# Editing a nanobody against an FAD-binding protein

Let us begin with an aspartate. It sits on a helix of our target, an FAD-binding FR-type domain-containing protein from Acidimicrobiia, and the CDR2 and CDR3 loops of our starting nanobody meet around it.

Here is the target: MADDDDLKARLLAVRKPPPAFEEVRVAEHVELTSRMLRVTLEGDVLRRIEIDQPAMSVRFVVPWPGDELELPEWNGNEFLLADGSRPALRTFTPLRHDAASGRLDLEIVRHEGGAVSNWAETAARGSAAALSGPGVGYEFPADASRLLVFGDETALPAVGQLIDMAPADLVLDIHAEVIRADARLDLGARLIDSVTWYETPSGATPGGRLADRMGELDELPGDTHVWAAGEASSVQRIRNHLFKSLGVERSRGTVRGYWKPARH

And here is the starting nanobody: EVQLVESGGGLVQPGGSLTLSCAASGFTFGKLARAWYRQAPGKKRELVALIAYGGATNYMDSVKGRFTISRDNAKNSVYLQMNSLRAEDTAVYYCARYYWYLGEVDSWGQGTLVTVSS

Modelled complex:
Amino acid sequence: MADDDDLKARLLAVRKPPPAFEEVRVAEHVELTSRMLRVTLEGDVLRRIEIDQPAMSVRFVVPWPGDELELPEWNGNEFLLADGSRPALRTFTPLRHDAASGRLDLEIVRHEGGAVSNWAETAARGSAAALSGPGVGYEFPADASRLLVFGDETALPAVGQLIDMAPADLVLDIHAEVIRADARLDLGARLIDSVTWYETPSGATPGGRLADRMGELDELPGDTHVWAAGEASSVQRIRNHLFKSLGVERSRGTVRGYWKPARH
Amino acid sequence: EVQLVESGGGLVQPGGSLTLSCAASGFTFGKLARAWYRQAPGKKRELVALIAYGGATNYMDSVKGRFTISRDNAKNSVYLQMNSLRAEDTAVYYCARYYWYLGEVDSWGQGTLVTVSS
């Protein structure tokens, strides 16, 4: 059997580049809750894409303050602006897609210091932005009876899609972390599902309670798969425990970083 | 534009049955859930039944065991089988494109009238 490093290198060599960014514009901007902004985007690209899986993702770019929108380009490793600097870029769950009208919603968690969050607070109808995607969503495994789900506030829209699209006999065991109780959302959990809510300790980065919960597991039952998304360092702890400490097969876990805290 | 067209309403005696249909035209339902709502004269529109894309269903308490929601994705349609009808089931029934997350409706049909009377 080829060693894991050699297999990983070969898999990386065939990875396709992400889709190029295309321009969109703000159609509507609405405060959904004290913690969440909904931005409706419109553009011709949105007539051509298909959102057909739960937990698909799009990359979203906004102009830095004072700048005009510039579409970043893929350099083989990351998206960069023409001067080599990094764009104001975040990954979001595409919501309420309507190909006929060329519209799509994003739900943006409100927090200080986030470039996209700050932009969303003041974006007006016609404000220019760009999208790349969608990325591949989640495919429910045929051999699972249970899905263990971990998500922070940025992942709650994707968790809602998982619930909506889950096979009727697949039990979702959901662990969700929010900064306070009034940030909890009605996820639409089914009677066979369970939802456990966690609050981020004061001053802590979100996701630590989710990583702690994963770390408490001594094993993962054979009929169980894992889906996790949120803050990059917390989901890395989840990934390490699942695949290294427990030794679970890569095919049984999907773990994605959606964001990193801003630096000061 | 989204068009949702209900059919199958009518006059029926108590204890009778009807099947309501809803077809989308101009777009597919997509991966969204589907719902039936009803509105009796002078009352608020209320959720009757919903079906997730994955097949999970919910019903209001007063219709459990009597009504069954189903879908046919190939025909882009959702159905409501109504059995053991009662006078209190008299209402205009609406098909809706239902966003399971947050429980929002983004599209309504025009409605079909069901009258249960002896």
């Amino acid at each position: 059997m080829a060693d894991d490093d050699d297999l990983k290198a070969r898999l990386l060599a065939v990875r396709k580049p992400p889709p190029a960014f295309e321009e969109v514009r703000v159609a509507e901007h609405v405060e959904l809750t004290s913690r969440m902004l909904r931005v409706t985007l419109e553009g011709d690209v949105l007539r051509r894409i298909e959102i057909d899986q739960p937990a698909m993702s799009v990359r979203f770019v906004v102009p830095w303050p004072g700048d005009e929108l510039e579409l970043p380009e893929w350099n083989g490793n990351e998206f960069l602006l023409a001067d080599g600097s990094r764009p104001a870029l975040r990954t979001f769950t595409p919501l309420r897609h309507d190909a006929a009208s060329g519209r799509l919603d994003l739900e943006i968690v409100r927090h200080e210091g986030g470039a996209v969050s700050n932009w969303a607070e003041t974006a007006a109808r016609g404000s220019a932005a760009a999208l790349s995607g969608p990325g591949v969503g989640y495919e429910f495994p045929a051999d699972a009876s249970r899905l263990l789900v971990f998500g922070d506030e940025t992942a709650l829209p994707a968790v809602g899609q998982l619930i909506d699209m889950a096979p009727a006999d697949l039990v979702l065991d959901i662990h969700a972390e929010v900064i306070r109780a009034d940030a909890r959302l009605d996820l639409g959990a089914r009677l066979i599902d369970s939802v456990t809510w966690y609050e981020t300790p004061s001053g802590a980065t979100p996701g630590g309670r989710l990583a702690d919960r994963m770390g408490e597991l001594d094993e993962l039952p054979g009929d169980t798969h894992v889906w996790a998304a949120g803050e990059a360092s917390s989901v890395q702890r989840i990934r390490n425990h699942l695949f290294k400490s427990l030794g679970v097969e890569r095919s049984r876990g999907t773990v994605r970083g959606y964001w990193k805290p801003a630096r000061h | 534009e989204v068009q949702l067209v209900e059919s199958g309403g009518g006059l029926v005696q108590p204890g009778g049955s009807l099947t309501l249909s809803c077809a989308a035209s101009g777009f597919t339902f997509g991966k969204l859930a589907r719902a039936w709502y009803r509105q009796a004269p002078g009352k608020k529109r209320e959720l009757v039944a919903l079906i997730a894309y994955g097949g999970a269903t919910n019903y209001m308490d007063s219709v459990k065991g009597r009504f069954t929601i189903s879908r046919d994705n190939a025909k882009n349609s959702v159905y409501l089988q109504m059995n053991s009808l009662r006078a209190e089931d008299t209402a205009v029934y609406y098909c809706a494109r239902y966003y399971w997350y947050l429980g929002e409706v983004d599209s309504w049909g025009q409605g079909t009238l069901v009258t249960v009377s002896s």

Every structure and outcome that follows is a model's prediction, untested by experiment. Numbering runs sequentially along each chain, without an antibody scheme.

The aspartate is target D164, and binder residues 52 to 54 of CDR2 lie against it. In CDR3, binder Y101 sits among target L156, P157, G160, L185 and L187, while binder E104 forms salt bridges with target R38 and R96. We compare each variant with the best so far, which we call the working design.

## Y53F/L102K

Binder Y53, in CDR2, hydrogen bonds through its backbone to target D164 and rests on M165. Binder L102, in CDR3, lies against target L185 and pairs its backbone with that of D186. What Y53F/L102K does to predicted binding, relative to the start, is reduce it sharply.

The model cannot place this variant reliably, so we keep the start. The old contacts do not explain the loss, since phenylalanine and lysine can make the same backbone bonds.

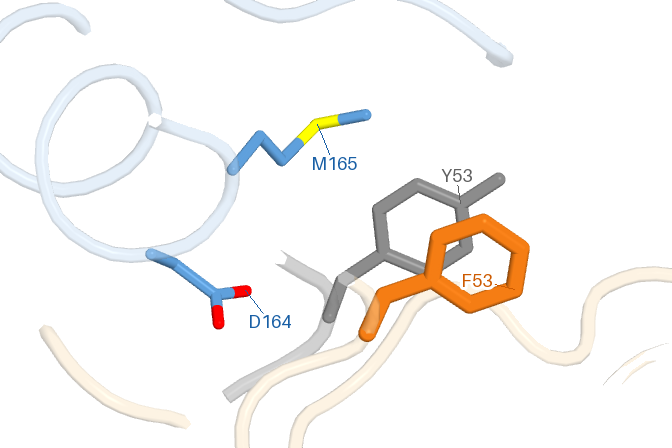
Y53F is laid onto the earlier design's pose beside target D164 and M165, with the old side chain gray, the new one orange and target residues blue. The close-ups each come from a single predicted structure, whose polar contacts are dashed; a bond that most other predictions lack is treated as absent in the text.

## Y53R/L102G

Now the tyrosine beside target D164 and M165 becomes arginine, and the leucine on target L185 becomes glycine. Following Y53R/L102G, the nanobody is predicted to bind more tightly, and this becomes the working design.

The backbone bonds survive at both positions. Binder R53 lies against target D164 as well as M165, G102 gives up target L185, and binder Y101 picks up target L95. A positive side chain plausibly suits the aspartate's neighborhood, though we cannot divide the credit between the edits.

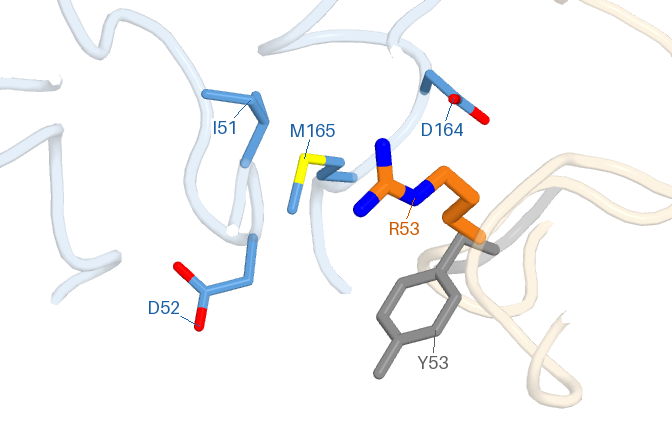
Y53R is shown with target I51, D52, D164 and M165.

## A56G/W100V

Binder A56, in CDR2, touches target R190. Binder W100, in CDR3, covers target I163, D164 and G188 and hydrogen bonds to the G188 backbone. The A56G/W100V variant is expected to gain affinity, and we carry both edits forward.

G56 only grazes target A168 and R190, while V100 keeps target D164 and G188 without the hydrogen bond. Lost contacts hardly explain a gain, but perhaps smaller residues let the loops settle more comfortably.

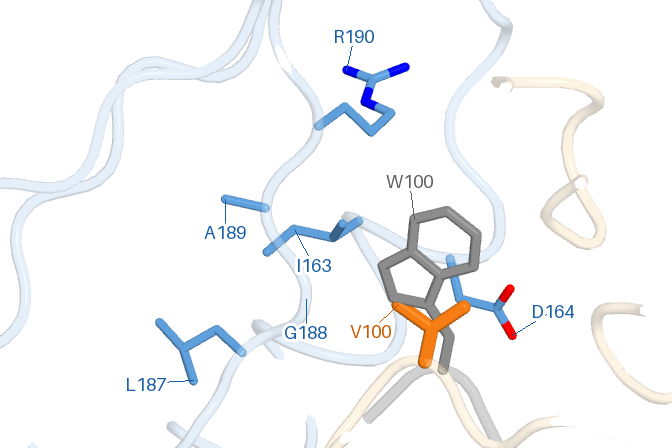
W100V is shown among target I163, D164 and L187 through R190.

## A33H/V100Q

Binder A33, in CDR1, just brushes target D164, and binder V100 sits against target D164 and G188. The predicted effect of A33H/V100Q is a large drop in binding.

No reliable bound arrangement emerges, and the working design stays. Both edits put larger, polar side chains near the aspartate. Since tryptophan fits at 100 in the start, size alone is an unlikely problem there. Polarity at 100 or crowding at 33 seems more plausible.

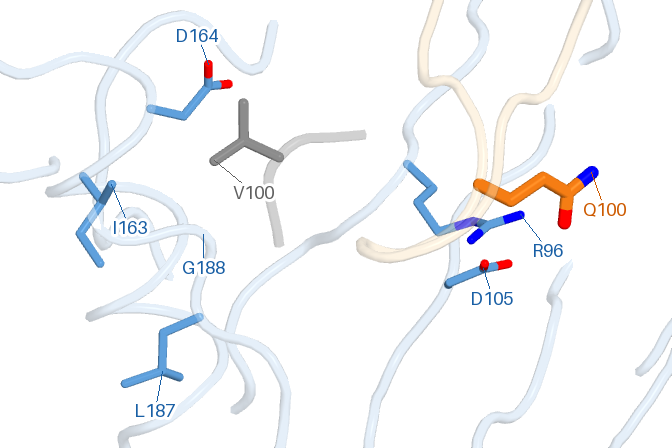
V100Q is laid onto the earlier pose near target I163, D164, L187 and G188.

## Y101I/G102P

Binder Y101 fills a largely hydrophobic pocket around target L156, P157 and L187, and hydrogen bonds to target E107. Its neighbor G102 bonds to the backbone of target D186. Following Y101I/G102P, the nanobody is predicted to bind far less tightly, so we keep neither edit.

The model finds no convincing complex. Isoleucine lacks tyrosine's reach and hydroxyl, while proline restricts the backbone and has no amide hydrogen to donate. Either could unseat CDR3.

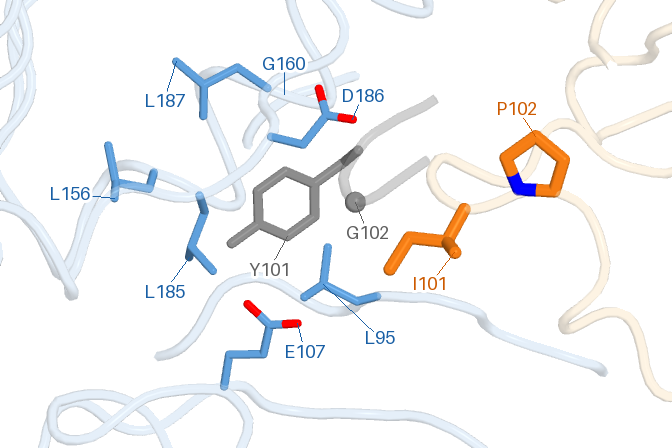
Y101I/G102P is laid onto the earlier pose among target L95, E107, L156, G160 and L185 through L187.

## R53N/G56F/N58I

These edits all fall in CDR2. Binder R53 holds target D164 and M165, G56 skims target A168 and R190, and N58 lightly meets target L191. The R53N/G56F/N58I variant is expected to lose a great deal of affinity, and we set it aside.

Its placement is too uncertain to read contacts from. A phenyl ring may lack room where glycine sits, but the other edits could contribute too.

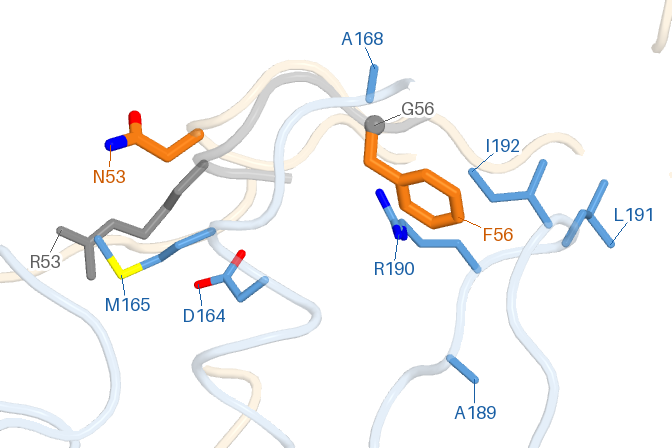
R53N and G56F are laid onto the earlier pose near target D164, M165, A168, R190 and L191.

## R53H/G55V

Again we replace the arginine on target D164 and M165, now together with binder G55, which scarcely reaches target A168. What R53H/G55V does to modelled binding is weaken it greatly.

We get no trustworthy pose and keep the working design. Branched valine may distort a turn that relies on glycine's flexibility, although we cannot separate that from losing the arginine.

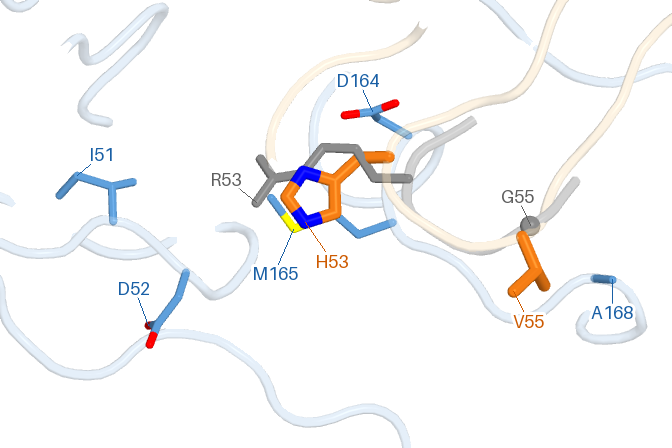
R53H/G55V is shown with target I51, D52, D164, M165 and A168.

## G54E/Y99T

Binder G54 pairs its backbone with that of target D164, and binder Y99, in CDR3, leans on target R96. Following G54E/Y99T, predicted binding is much weaker, and both edits are dropped.

The model cannot settle on a complex. Glutamate would bring bulk and negative charge close to the aspartate, and threonine may be too short to replace the ring against the target's arginine.

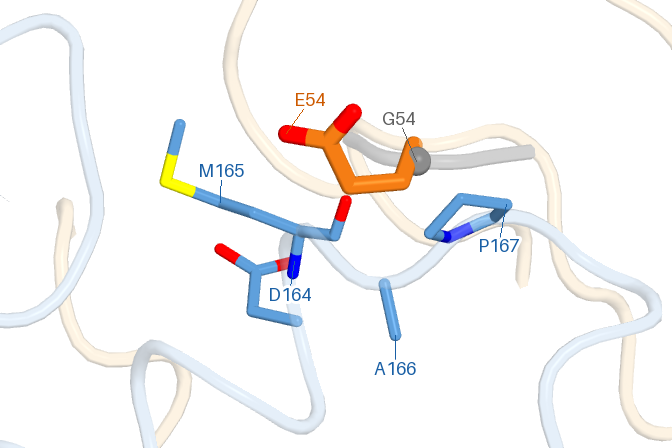
G54E is laid onto the earlier pose beside target D164, M165, A166 and P167.

## G30R/R34M/G102R

Binder G30 and R34, in CDR1, have no consistent contact with the target, and G102 offers only its backbone bond to target D186. The G30R/R34M/G102R variant is predicted to gain affinity, and it becomes the working design.

R102 keeps that bond, lies against target L185 and forms a salt bridge with target E107, despite the like charge of target R38 nearby. R30 and M34 still make no lasting contact. Elsewhere, binder T57 gains a backbone bond with target L191, binder N58 meets target R190, and binder V100 reaches target I163. The salt bridge is an attractive explanation, but the CDR1 edits could help indirectly.

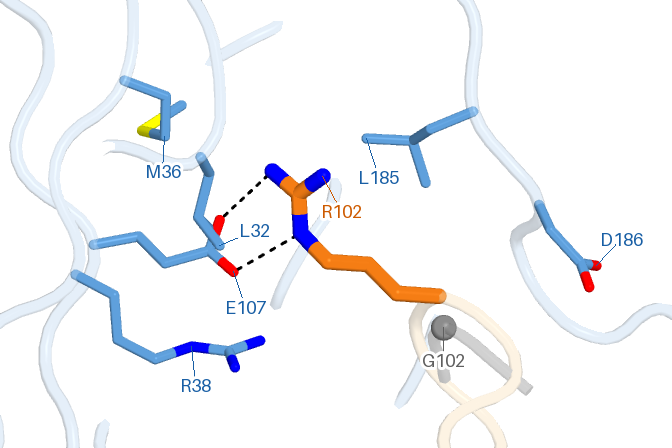
G102R is shown with target L32, M36, R38, E107, L185 and D186.

## R53N/N58W/V100M

Binder R53 lies on target D164 and M165. N58 now touches target R190 and hydrogen bonds to the backbone of A189, while V100 contacts target I163, D164 and G188. What R53N/N58W/V100M does to predicted binding is reduce it, so the working design stands.

N53 preserves the arginine's contacts, but W58 merely brushes target A189, M100 loses target I163, and binder R102 leaves target L185. Larger side chains give less contact here, which probably contributes to the decline.

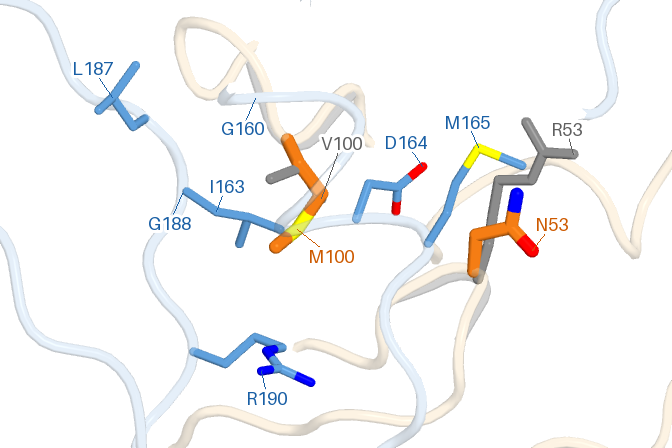
V100M and R53N are shown near target I163, D164, M165 and G188.

## G54R/Y101F

Binder G54 now makes backbone bonds with target D164 and A168, and binder Y101 bonds to target E107 from its pocket. Following G54R/Y101F, the nanobody is expected to bind far less tightly, and we leave these edits behind.

F101 keeps the pocket contacts but lacks the hydrogen bond. R54 trades glycine's backbone pairing for a bond to the backbone of target M165 and contact with M165 and P167. Binder R53 even gains a salt bridge to target D164. The lost hydrogen bonds seem to outweigh these additions, though we cannot say which edit costs more.

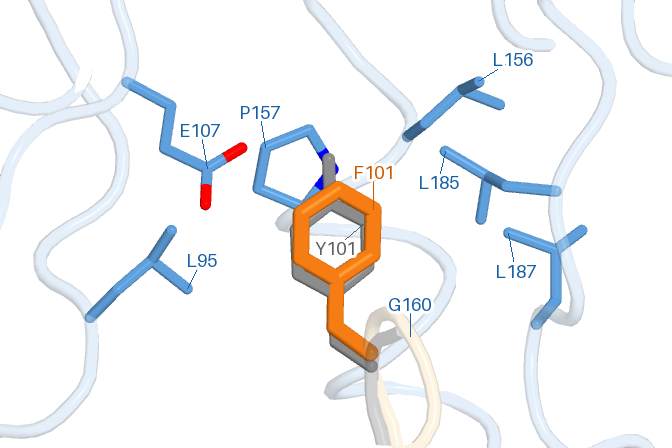
Y101F is shown among target L95, E107, L156, P157, G160, L185 and L187.

## R53W/T57Q/G103N

In CDR2, R53 rests on target D164 and M165, and T57 pairs with the backbone of target L191. In CDR3, G103 grazes target D186. The R53W/T57Q/G103N variant is predicted to lose much of its affinity, and we discard it.

W53 keeps the old contacts and adds target D52, N103 hydrogen bonds to target D186, and binder D106 gains a salt bridge with target R96. However, Q57 loses hold of the target, and binder R102 loses target L185 and its backbone bond with D186. The new contacts may come at the expense of the backbone pairing that seats both loops.

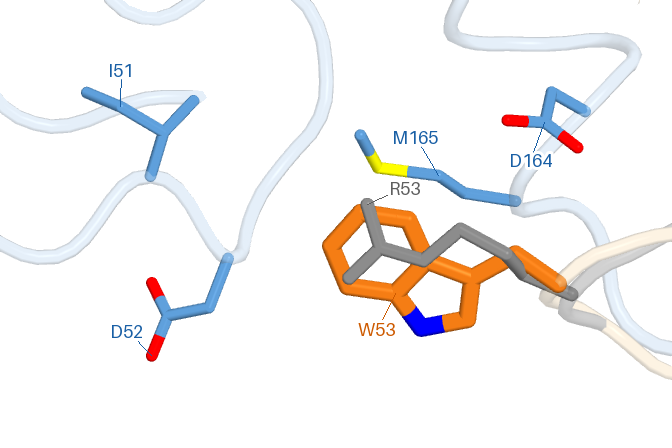
R53W is shown with target I51, D52, D164 and M165.

## K31S/G54Y/E104Q

Binder K31, in CDR1, now forms a salt bridge with target E50. G54 bonds to the backbones of target D164 and A168, and E104 pairs with target R38 and R96. The computed effect of K31S/G54Y/E104Q is a steep fall in binding.

There is no dependable pose, and the working design stays. Removing the charges could loosen both CDR1 and CDR3, while tyrosine at 54 could obstruct the close approach of CDR2.

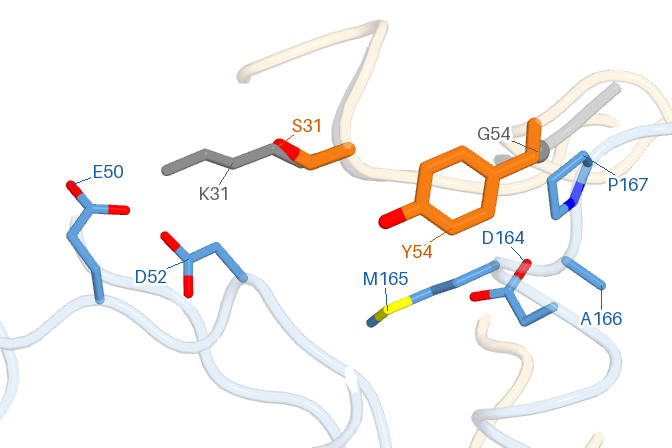
G54Y and K31S are laid onto the earlier pose near target E50, D52 and D164 through P167.

## K31Y/Y98H

Here we replace the lysine paired with target E50, along with binder Y98, a CDR3 residue in faint contact with target D186. Following K31Y/Y98H, the nanobody is predicted to bind about as tightly as the working design, which we retain.

Y31 hydrogen bonds to target E50 and rests on target D52, while H98 makes no regular contact. Binder T57 loses its bond with target L191, and binder N58 slips off target R190. Gains and losses may roughly cancel.

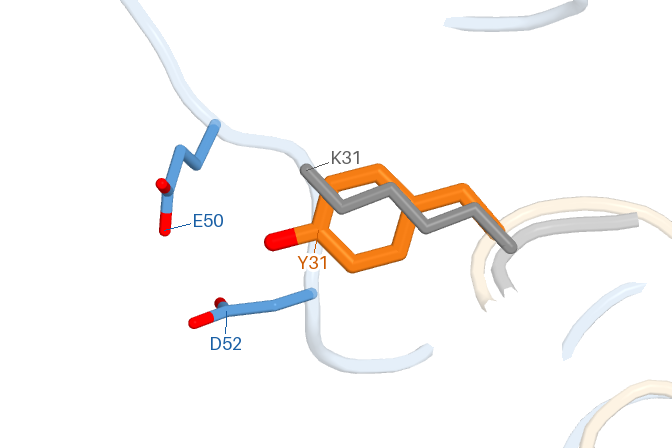
K31Y is shown beside target E50 and D52.

## R53S/Y98L

The arginine on target D164 and M165 becomes serine, and the tyrosine skimming target D186 becomes leucine. The R53S/Y98L variant is expected to lose affinity, so we keep neither edit.

S53 retains the backbone bonds and adds side-chain hydrogen bonds to target D164, but it no longer nestles against D164 and M165. L98 has no stable contact. Extra hydrogen bonding may not repay the lost packing, though the edit at 98 could also matter.

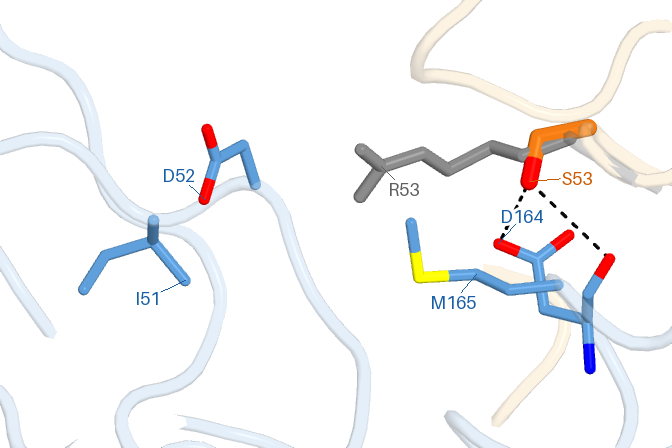
R53S is shown with target I51, D52, D164 and M165.

## What this target wants

The best design overall carries G30R/R34M/Y53R/A56G/W100V/L102R relative to the start. Its predicted binding is far better, and its interface is modelled with confidence.

Here is its sequence: EVQLVESGGGLVQPGGSLTLSCAASGFTFRKLAMAWYRQAPGKKRELVALIARGGGTNYMDSVKGRFTISRDNAKNSVYLQMNSLRAEDTAVYYCARYYVYRGEVDSWGQGTLVTVSS

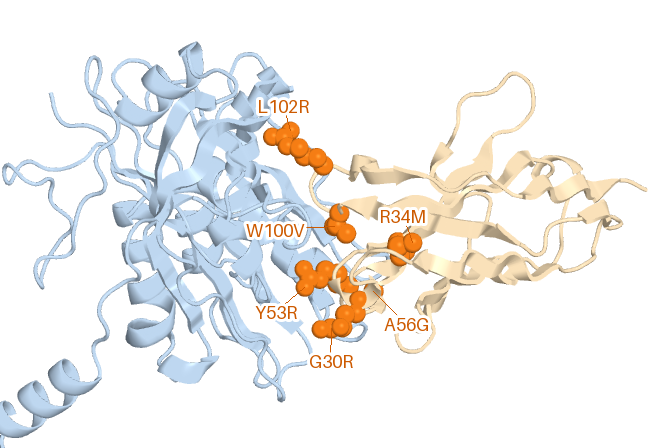
The whole final complex shows the target in pale blue and the binder in pale orange, with side chains that differ from the start as orange spheres.

Because the edits come in groups, our preferences for single positions are inferences. In CDR2, the predictions favor close backbone pairing, from binder 53 and 54 to target D164, from 54 to target A168, and from T57 to target L191. They favor arginine at 53, lying along target D164 and M165, glycines at 54 through 56, and a small polar asparagine at 58 facing target A189 and R190.

In CDR3, they favor a compact hydrophobic residue at 100, and tyrosine at 101 to fill the pocket and bond to target E107. Arginine at 102 reaches the same glutamate while its backbone holds target D186. The best design also keeps aromatic Y99 on target R96 and acidic E104 against target R38 and R96. In CDR1, either lysine or tyrosine at 31 appears able to serve target E50.

The predictions disfavor designs that put bulk on the CDR2 glycines, replace the tyrosine at 101, put proline at 102, or gain side-chain contacts while giving up backbone pairing with target D164 and D186.